# Side-chain swaps in a minibinder against a RiboL-PSP-HEPN domain-containing protein

Target sequence: MHAYLAKQLTNALRPDELLRAEWVTRVSALDLYVHELVAKGMLDTFEGRKPASNGYLRFQVANDVLMRIRSAPSPNAARQAFDLEVRTRLGYVTYQDPDKIAEGVRLCSDVELWNDVAIALGATQATKIVKAKAIKRELSLIVERRNKIAHEGDLQPLPPRVPWVIDRADLQHVARCIEGIVRAIDSIVTA

Starting binder sequence: HLTPSEQRKLFFRKLNAFFERAYEIVAANPDLGDEQVRELVALVVRLLAQLVERELKAIFKARE

Predicted structure:
């Protein structure tokens, strides 16, 4: 009883703003993870450690960057020039929406990402499409809530326009979902 | 020598521990005014963003 009561009082005293900040931060961690994964995968492809995906082959590079790469004084300088161009281009992209994440991953891997994530998380070949849709919907809802927090103060649409309820269980769900997705993507792309 | 799976587990363990620490600090200081709580939350978010960026970049560098 002491532990239960202390836990209830601690939850009641947690500021909702910190819970909302955690939500935003965990979605940002996913976004940054995908950026780093894609940049590394494209660099590995550039240096011949990884076969070129269809997305890699269609990735456009301005001619001034190509000239800088070709005229580089060393392989390391060429690598740095390519890496900078990739990171500059990816800096204008957000990897939070499930379809955008899949687009990004295709720059370095020819995979059916969400079907493969579903398999990694326990689906069978027979169930992968249904499970993939469920995972994408779950992530989409997490990202939609993050956008409301970041842009709209997380306010309900109807009067009196108070913030949506948020608690520790919500954040435990967000944490499990994002961690599971990151670990699944990592096992698929870096295998 | 951590495997990729172990590196991901460690990253999430550090992230989870940092948030639990932040919640403990807020809970231990119930007399903070609204502006002080807002300032503490902003500091916590900034430190967490730095932690996340540093740890993810380290993870991907270690794979070379």
């Amino acid at each position: 009883m002491h532990a239960y009561l202390a836990k209830q009082l601690t939850n009641a005293l947690r500021p909702d703003e910190l819970l909302r900040a955690e939500w935003v931060t965990r979605v940002s961690a996913l976004d940054l993870y995908v950026h780093e994964l894609v940049a590394k995968g494209m660099l590995d492809t550039f240096e011949g450690r990884k076969p070129a995906s269809n997305g890699y082959l269609r990735f456009q590079v301005a001619n001034d960057v190509l000239m800088r790469i070709r005229s580089a004084p060393s392989p390391n300088a060429a690598r740095q020039a390519f890496d900078l161009e990739v990171r500059t281009r990816l800096g204008y992209v957000t990897y939070q929406d499930p379809d955008k994440i899949a687009e990004g991953v295709r720059l370095c891997s020819d995979v059916e990402l969400w079907n493969d994530v579903a398999i990694a998380l326990g689906a069978t070949q027979a169930t992968k499409i249904v499970k993939a849709k469920a995972i994408k919907r779950e992530l989409s809802l997490i990202v939609e809530r993050r956008n409301k927090i970041a842009h709209e103060g997380d306010l309900q649409p109807l009067p009196p326009r108070v913030p949506w309820v948020i608690d520790r269980a919500d954040l435990q769900h967000v944490a499990r979902c994002i961690e599971g997705i990151v670990r699944a993507i990592d096992s698929i792309v870096t295998a | 020598h951590l495997t990729p799976s172990e590196q991901r587990k460690l990253f999430f363990r550090k992230l989870n521990a940092f948030f639990e620490r932040a919640y403990e600090i807020v809970a231990a200081n119930p007399d903070l005014g609204d502006e002080q709580v807002r300032e503490l939350v902003a500091l916590v978010v900034r430190l967490l963003a730095q932690l996340v960026e540093r740890e993810l970049k380290a993870i991907f560098k270690a794979r070379e």

The site is a helical surface of a RiboL-PSP-HEPN domain-containing protein from Pseudomonadota. Nonpolar target residues, including Leu18, Ala29, Leu32 and Val182, lie among charged ones such as Glu22, Arg168, Arg183 and Asp186. The 64-residue binder lays two helices across this surface.

All structures and binding effects here are computed, not measured. Each step is compared with the working design, the best variant so far, which is initially the starting binder.

## 1. p.Phe12Ile/p.Tyr23Arg

Predicted binding under p.Phe12Ile/p.Tyr23Arg is severely impaired. In the binder's first helix, Phe12 rests against target Glu179 and Val182, while Tyr23 meets target Arg14, Leu18 and Leu19 and hydrogen-bonds to Glu22. Both rings go at once and the variant cannot be placed reliably, so neither swap can be singled out.

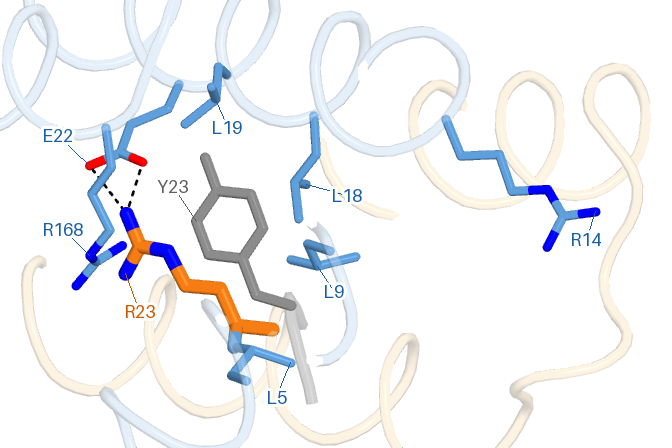
Binder p.Tyr23Arg, with the old side chain gray, the new one orange, and target residues including Leu18, Leu19 and Glu22 blue. Only one of the repeated predictions is pictured each time, with dashes for its possible hydrogen bonds; the description keeps to bonds found in a majority of the models.

## 2. p.Phe19Lys/p.Arg63Ser

With p.Phe19Lys/p.Arg63Ser, modelled binding goes down sharply. Binder Phe19, in the first helix, lies against target Glu22 and Thr25. Binder Arg63, at the end of the second, forms a salt bridge with target Asp186 and touches Thr190. No dependable binding geometry remains, and lost packing, lost charge pairing or both could be responsible.

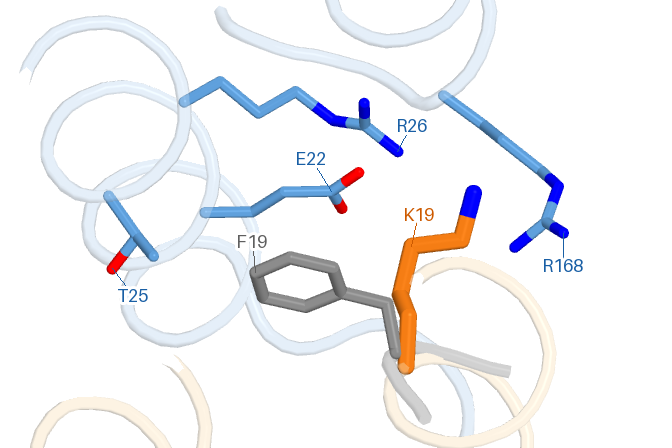
Binder p.Phe19Lys beside target Glu22, Thr25, Arg26 and Arg168.

## 3. p.Val41Ile/p.Val45Ser

The pair p.Val41Ile/p.Val45Ser is expected to leave binding about as tight as before. In the binder's second helix, Ile41 keeps valine's contacts with target Glu17 and Leu18, whereas Ser45 only grazes target Ala21, against which Val45 sits. That nonpolar contact appears dispensable in this combination. Neither swap is kept.

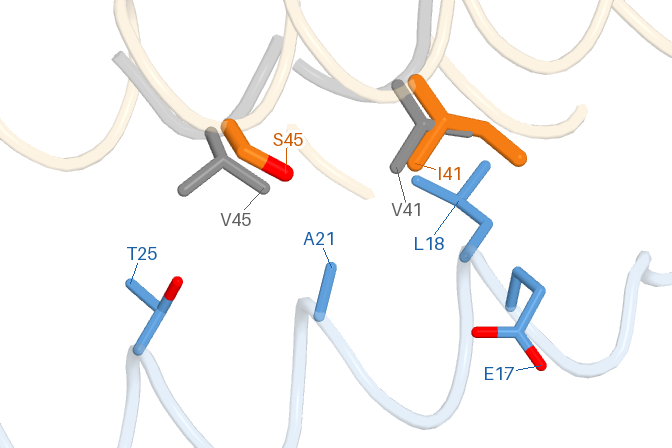
Binder p.Val41Ile/p.Val45Ser near target Glu17, Leu18, Ala21 and Thr25.

## 4. p.Phe60Tyr

For p.Phe60Tyr, the computed binding verdict is unfavorable. Binder Phe60, late in the second helix, nestles among target Tyr33, Glu36, Leu37 and Lys40. Tyrosine adds only a hydroxyl, which may crowd this space or be buried without a partner, although the variant's placement is too uncertain to tell.

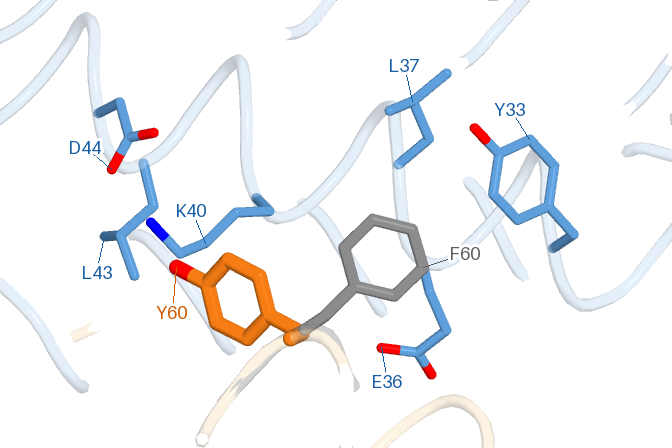
Binder p.Phe60Tyr, overlaid on the earlier design's pose, with target Tyr33, Glu36, Leu37 and Lys40.

## 5. p.Tyr23Gln

Binding under p.Tyr23Gln is predicted to be impaired. Glutamine can donate a hydrogen bond, as binder Tyr23 does to target Glu22, but it is shorter and offers no ring to target Leu18 and Leu19. The complex becomes poorly defined, suggesting that a polar group alone cannot replace this tyrosine.

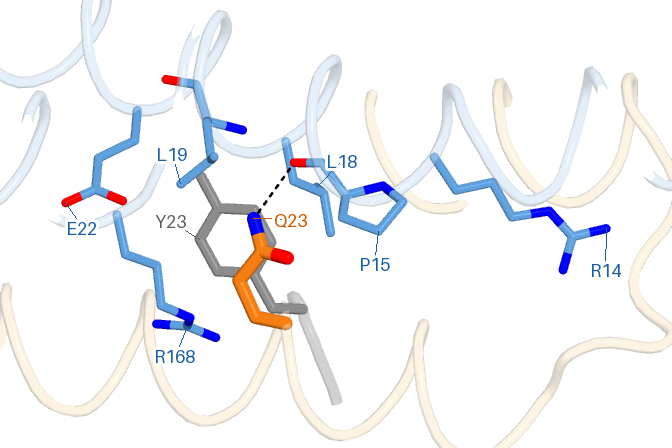
Binder p.Tyr23Gln among target Arg14, Leu18, Leu19 and Glu22.

## 6. p.Glu64Asn

If p.Glu64Asn is made, computed binding stays about level. The binder's terminal Glu64 pairs with target Arg79, whereas neutral Asn64 finds no lasting partner, and the binder shifts position. A salt bridge at a presumably mobile chain end seems to contribute little. The working design is unchanged.

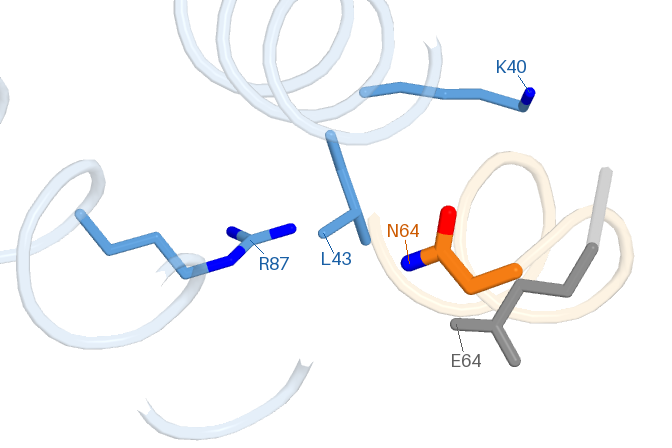
Binder p.Glu64Asn, with the old binder overlaid on the new pose, near target Lys40, Leu43 and Arg87.

## 7. p.Arg8Lys/p.Phe19Asn

In the prediction, p.Arg8Lys/p.Phe19Asn leaves the binder holding the target less tightly. Binder Arg8, in the first helix, lies against target Asp186 and forms a salt bridge with it. Lysine keeps that charge, while Asn19 gives up the ring covering target Glu22 and Thr25. Without a trustworthy model of the complex or either swap alone, their effects remain entangled.

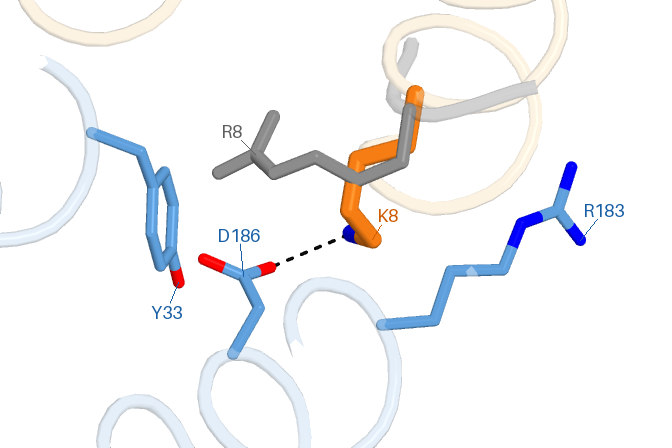
Binder p.Arg8Lys beside target Tyr33, Arg183 and Asp186.

## 8. p.Tyr23Gln/p.Arg63Tyr

For p.Tyr23Gln/p.Arg63Tyr, the predicted binding verdict is strongly unfavorable. The pair fares worse than p.Tyr23Gln alone in step 5, which points to an added cost at binder position 63. The new contacts are uncertain, but tyrosine cannot reproduce arginine's salt bridge with target Asp186.

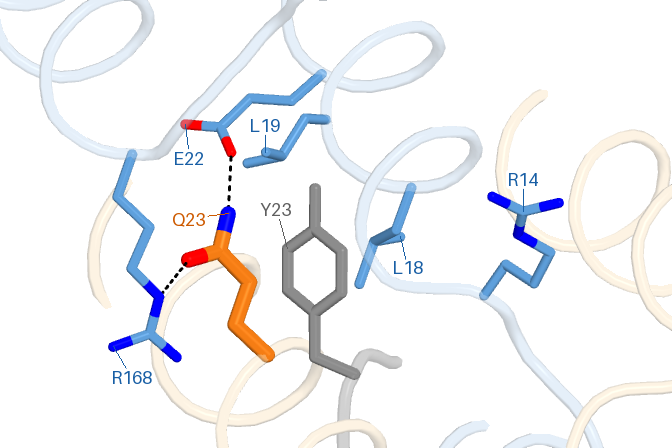
Binder p.Tyr23Gln with target Arg14, Leu18, Leu19, Glu22 and Arg168.

## 9. p.Tyr23Glu

Modelled binding under p.Tyr23Glu is impaired, and no convincing arrangement emerges. Glutamate would bring a negative charge toward target Glu22, the tyrosine's hydrogen-bond partner. Since neutral glutamine is also unfavorable, however, losing the ring's reach and its packing against target Leu18 and Leu19 is the simpler shared explanation.

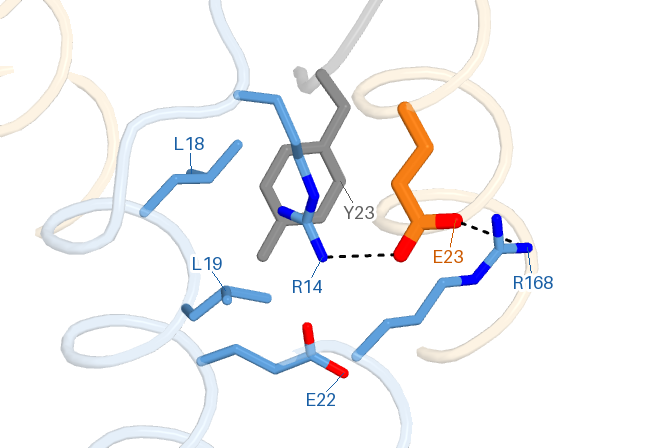
Binder p.Tyr23Glu near target Leu18, Leu19, Glu22 and Arg168.

## 10. p.Leu40Phe

With p.Leu40Phe, predicted binding goes up. Neither side chain at this position in the binder's second helix makes sustained contact with the target, so direct contacts do not explain the gain. The larger ring might act through the binder's own packing. Phe40 enters the working design.

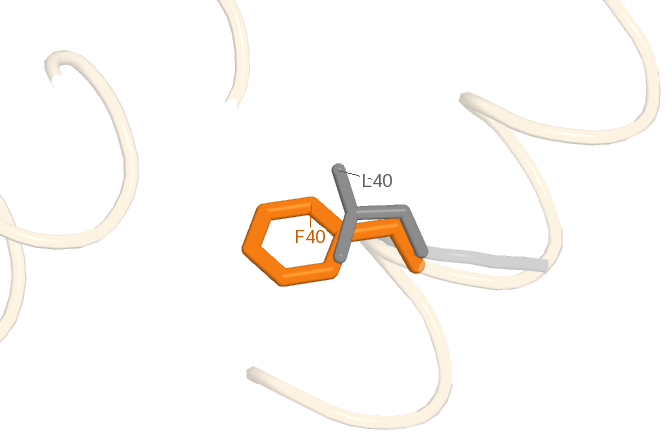
Binder p.Leu40Phe, with no target residue close enough to be drawn.

## 11. p.Phe12Gly/p.Tyr23Phe

The pair p.Phe12Gly/p.Tyr23Phe is expected to leave binding far weaker. Glycine removes the side chain facing target Glu179 and Val182 and generally destabilizes helices. Binder Phe23 retains a ring but lacks the hydroxyl that bonds to target Glu22. The variant's position is unresolved, and either swap could contribute.

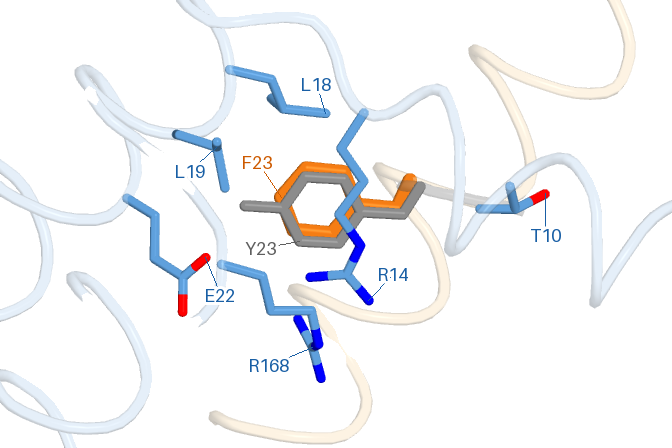
Binder p.Tyr23Phe beside target Leu18, Leu19 and Glu22.

## 12. p.Phe12Lys

For p.Phe12Lys, the modelled binding verdict is strongly unfavorable. Lysine could in principle pair with target Glu179, yet no reliable complex results. This single swap suggests that binder position 12 needs a broad nonpolar surface against target Val182 and Glu179 more than it needs a complementary charge.

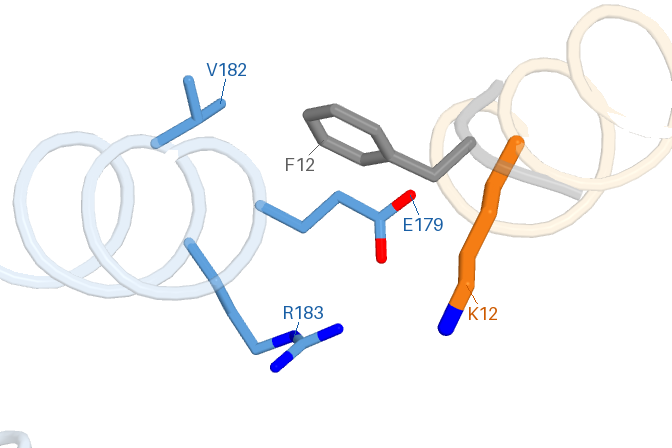
Binder p.Phe12Lys facing target Glu179, Val182 and Arg183.

## 13. p.Asn16Gln/p.Tyr23Phe

Computed binding under p.Asn16Gln/p.Tyr23Phe is greatly impaired, with no well-defined placement. Binder Asn16, in the first helix, hydrogen-bonds to target Arg26, and an extra methylene may misalign its amide. Binder Phe23 again cannot bond to target Glu22. One or both hydrogen bonds probably matter, but neither swap is tested alone.

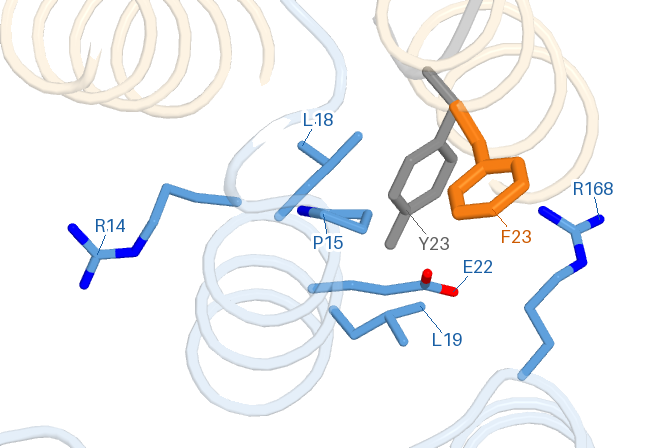
Binder p.Tyr23Phe among target Arg14, Pro15, Leu18, Leu19 and Glu22.

## 14. p.Leu56Lys

If p.Leu56Lys is made, predicted binding drops steeply. Binder Leu56, in the second helix, fits against target Leu32 and Tyr33. Lysine's contacts cannot be assigned with confidence, but stripping water from a charge at this hydrophobic patch is likely to be costly.

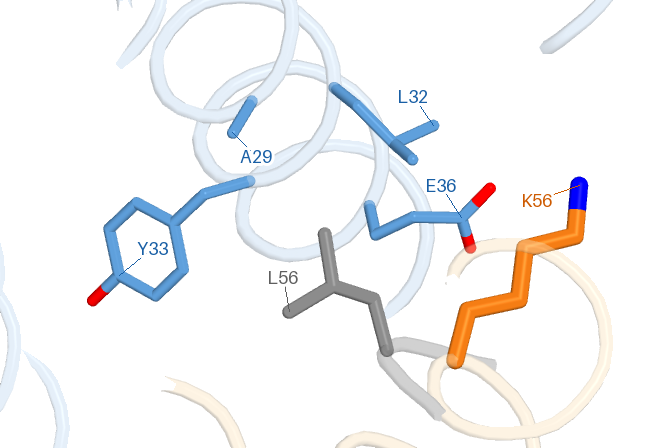
Binder p.Leu56Lys near target Ala29, Leu32, Tyr33 and Glu36.

## 15. p.Ser5Asp

In the prediction, p.Ser5Asp leaves the binder holding the target much more tightly. Ser5, early in the binder's first helix, has no consistent target partner, whereas Asp5 forms a salt bridge with target Arg183. That arginine also lies close to binder Lys9, so the new carboxylate may ease repulsion between them. Binder Phe12 additionally gains contact with target Ile178. Asp5 joins Phe40 in the working design.

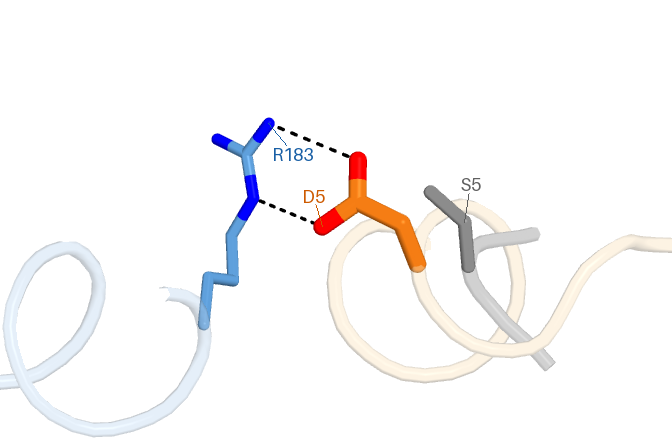
Binder p.Ser5Asp beside target Arg183.

## 16. p.Asp31Gly

For p.Asp31Gly, the computed binding verdict is about neutral. Asp31, in the loop between the binder's helices, only brushes target Thr10. Glycine makes no persistent contact and the binder settles differently, suggesting that little depends on this side chain here. The working design keeps Asp31.

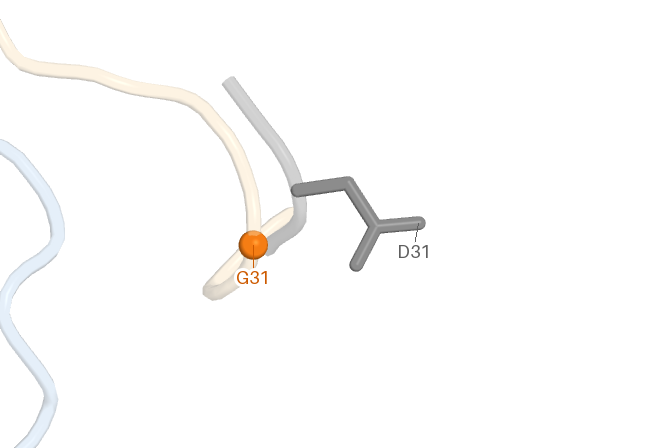
Binder p.Asp31Gly, with the old binder overlaid on the new pose and no target residue near enough to be drawn.

## 17. p.Asp5Ala/p.Tyr23His

Predicted binding under p.Asp5Ala/p.Tyr23His is severely impaired. Binder Ala5 loses the salt bridge with target Arg183, while His23 keeps tyrosine's contacts with target Leu18, Leu19 and Arg168 and its hydrogen bond to Glu22. The binder also moves, parting its Phe11 from target Ala29 and its Phe12 from target Ile178. Step 15 makes the lost bridge a plausible cause, but a cost from histidine cannot be excluded.

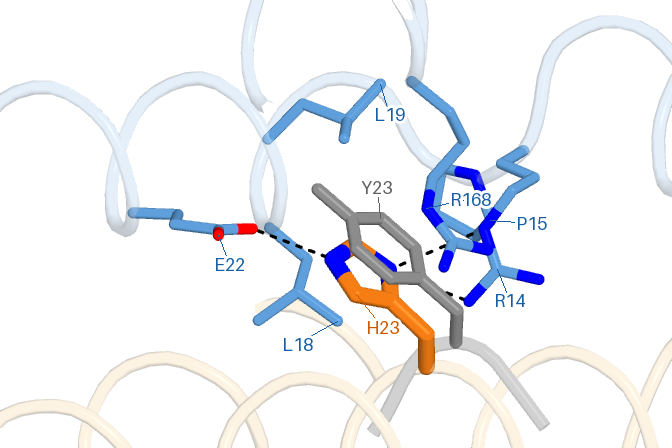
Binder p.Tyr23His with target Leu18, Leu19, Glu22 and Arg168.

## 18. p.Arg8Leu/p.Val45Ser

With p.Arg8Leu/p.Val45Ser, modelled binding goes up markedly. Binder Leu8 trades arginine's salt bridge to target Asp186 for packing against target Tyr33, Val182, Arg183 and Asp186. Binder position 45 only skims target Ala21, both before and after. Elsewhere, binder Glu53 and Leu56 gain contacts with target Leu32 and Ala29, respectively, and binder Arg38 loses a salt bridge with target Glu17.

Leucine's fit to a partly nonpolar patch is a plausible explanation, given that p.Val45Ser belongs to a neutral pair in step 3, but neither swap is isolated. Both are carried forward.

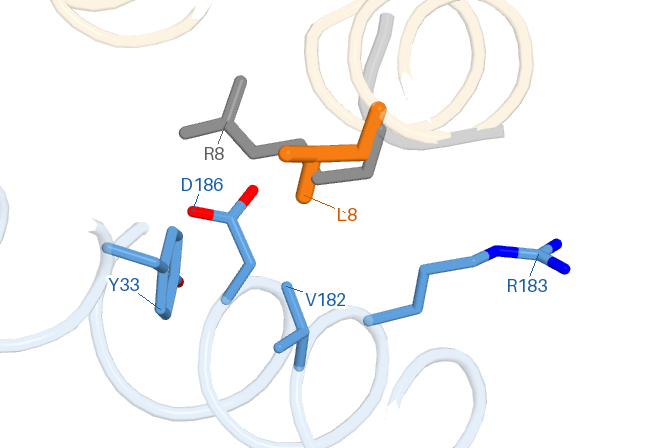
Binder p.Arg8Leu among target Tyr33, Val182, Arg183 and Asp186.

## The resulting design

The best design of the series carries p.Ser5Asp/p.Arg8Leu/p.Leu40Phe/p.Val45Ser. It is predicted to bind far better than the starting binder, and its interface is modelled with confidence.

Final binder sequence: HLTPDEQLKLFFRKLNAFFERAYEIVAANPDLGDEQVREFVALVSRLLAQLVERELKAIFKARE

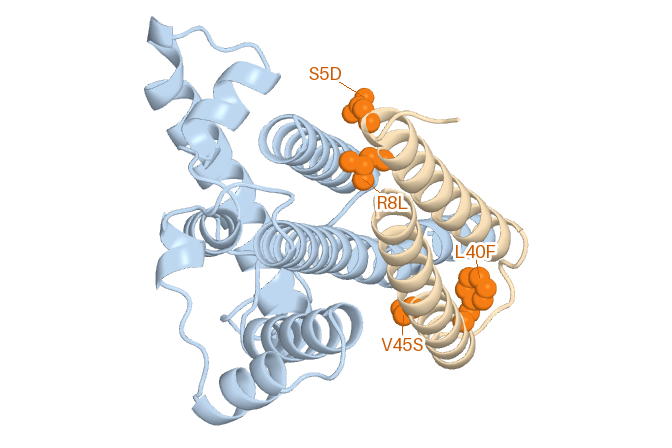
The whole final complex, with the target pale blue, the binder pale orange, and side chains that differ from the start as orange spheres.

## What this target wants from a binder

The predictions favor aromatic and nonpolar anchors on both binder helices: Phe12 against target Val182, Tyr23 across target Leu18 and Leu19 with a hydrogen bond to Glu22, Leu56 against target Leu32 and Tyr33, and Phe60 beside target Tyr33 and Leu37. Binder Asn16 and Phe19 also seem worth keeping, although they are changed only in paired swaps.

Around target Arg183 and Asp186, the predictions favor an acidic side chain at binder position 5, arginine at 63 and, at least together with Ser45, leucine at 8. Phenylalanine at binder position 40 helps without an evident target contact. Positions 31 and 64, and 41 and 45 together, tolerate the swaps tried.

The binder changes to avoid, as modelled, are lysine at 12 or 56, glutamine or glutamate in place of the ring at 23, and an added hydroxyl at 60.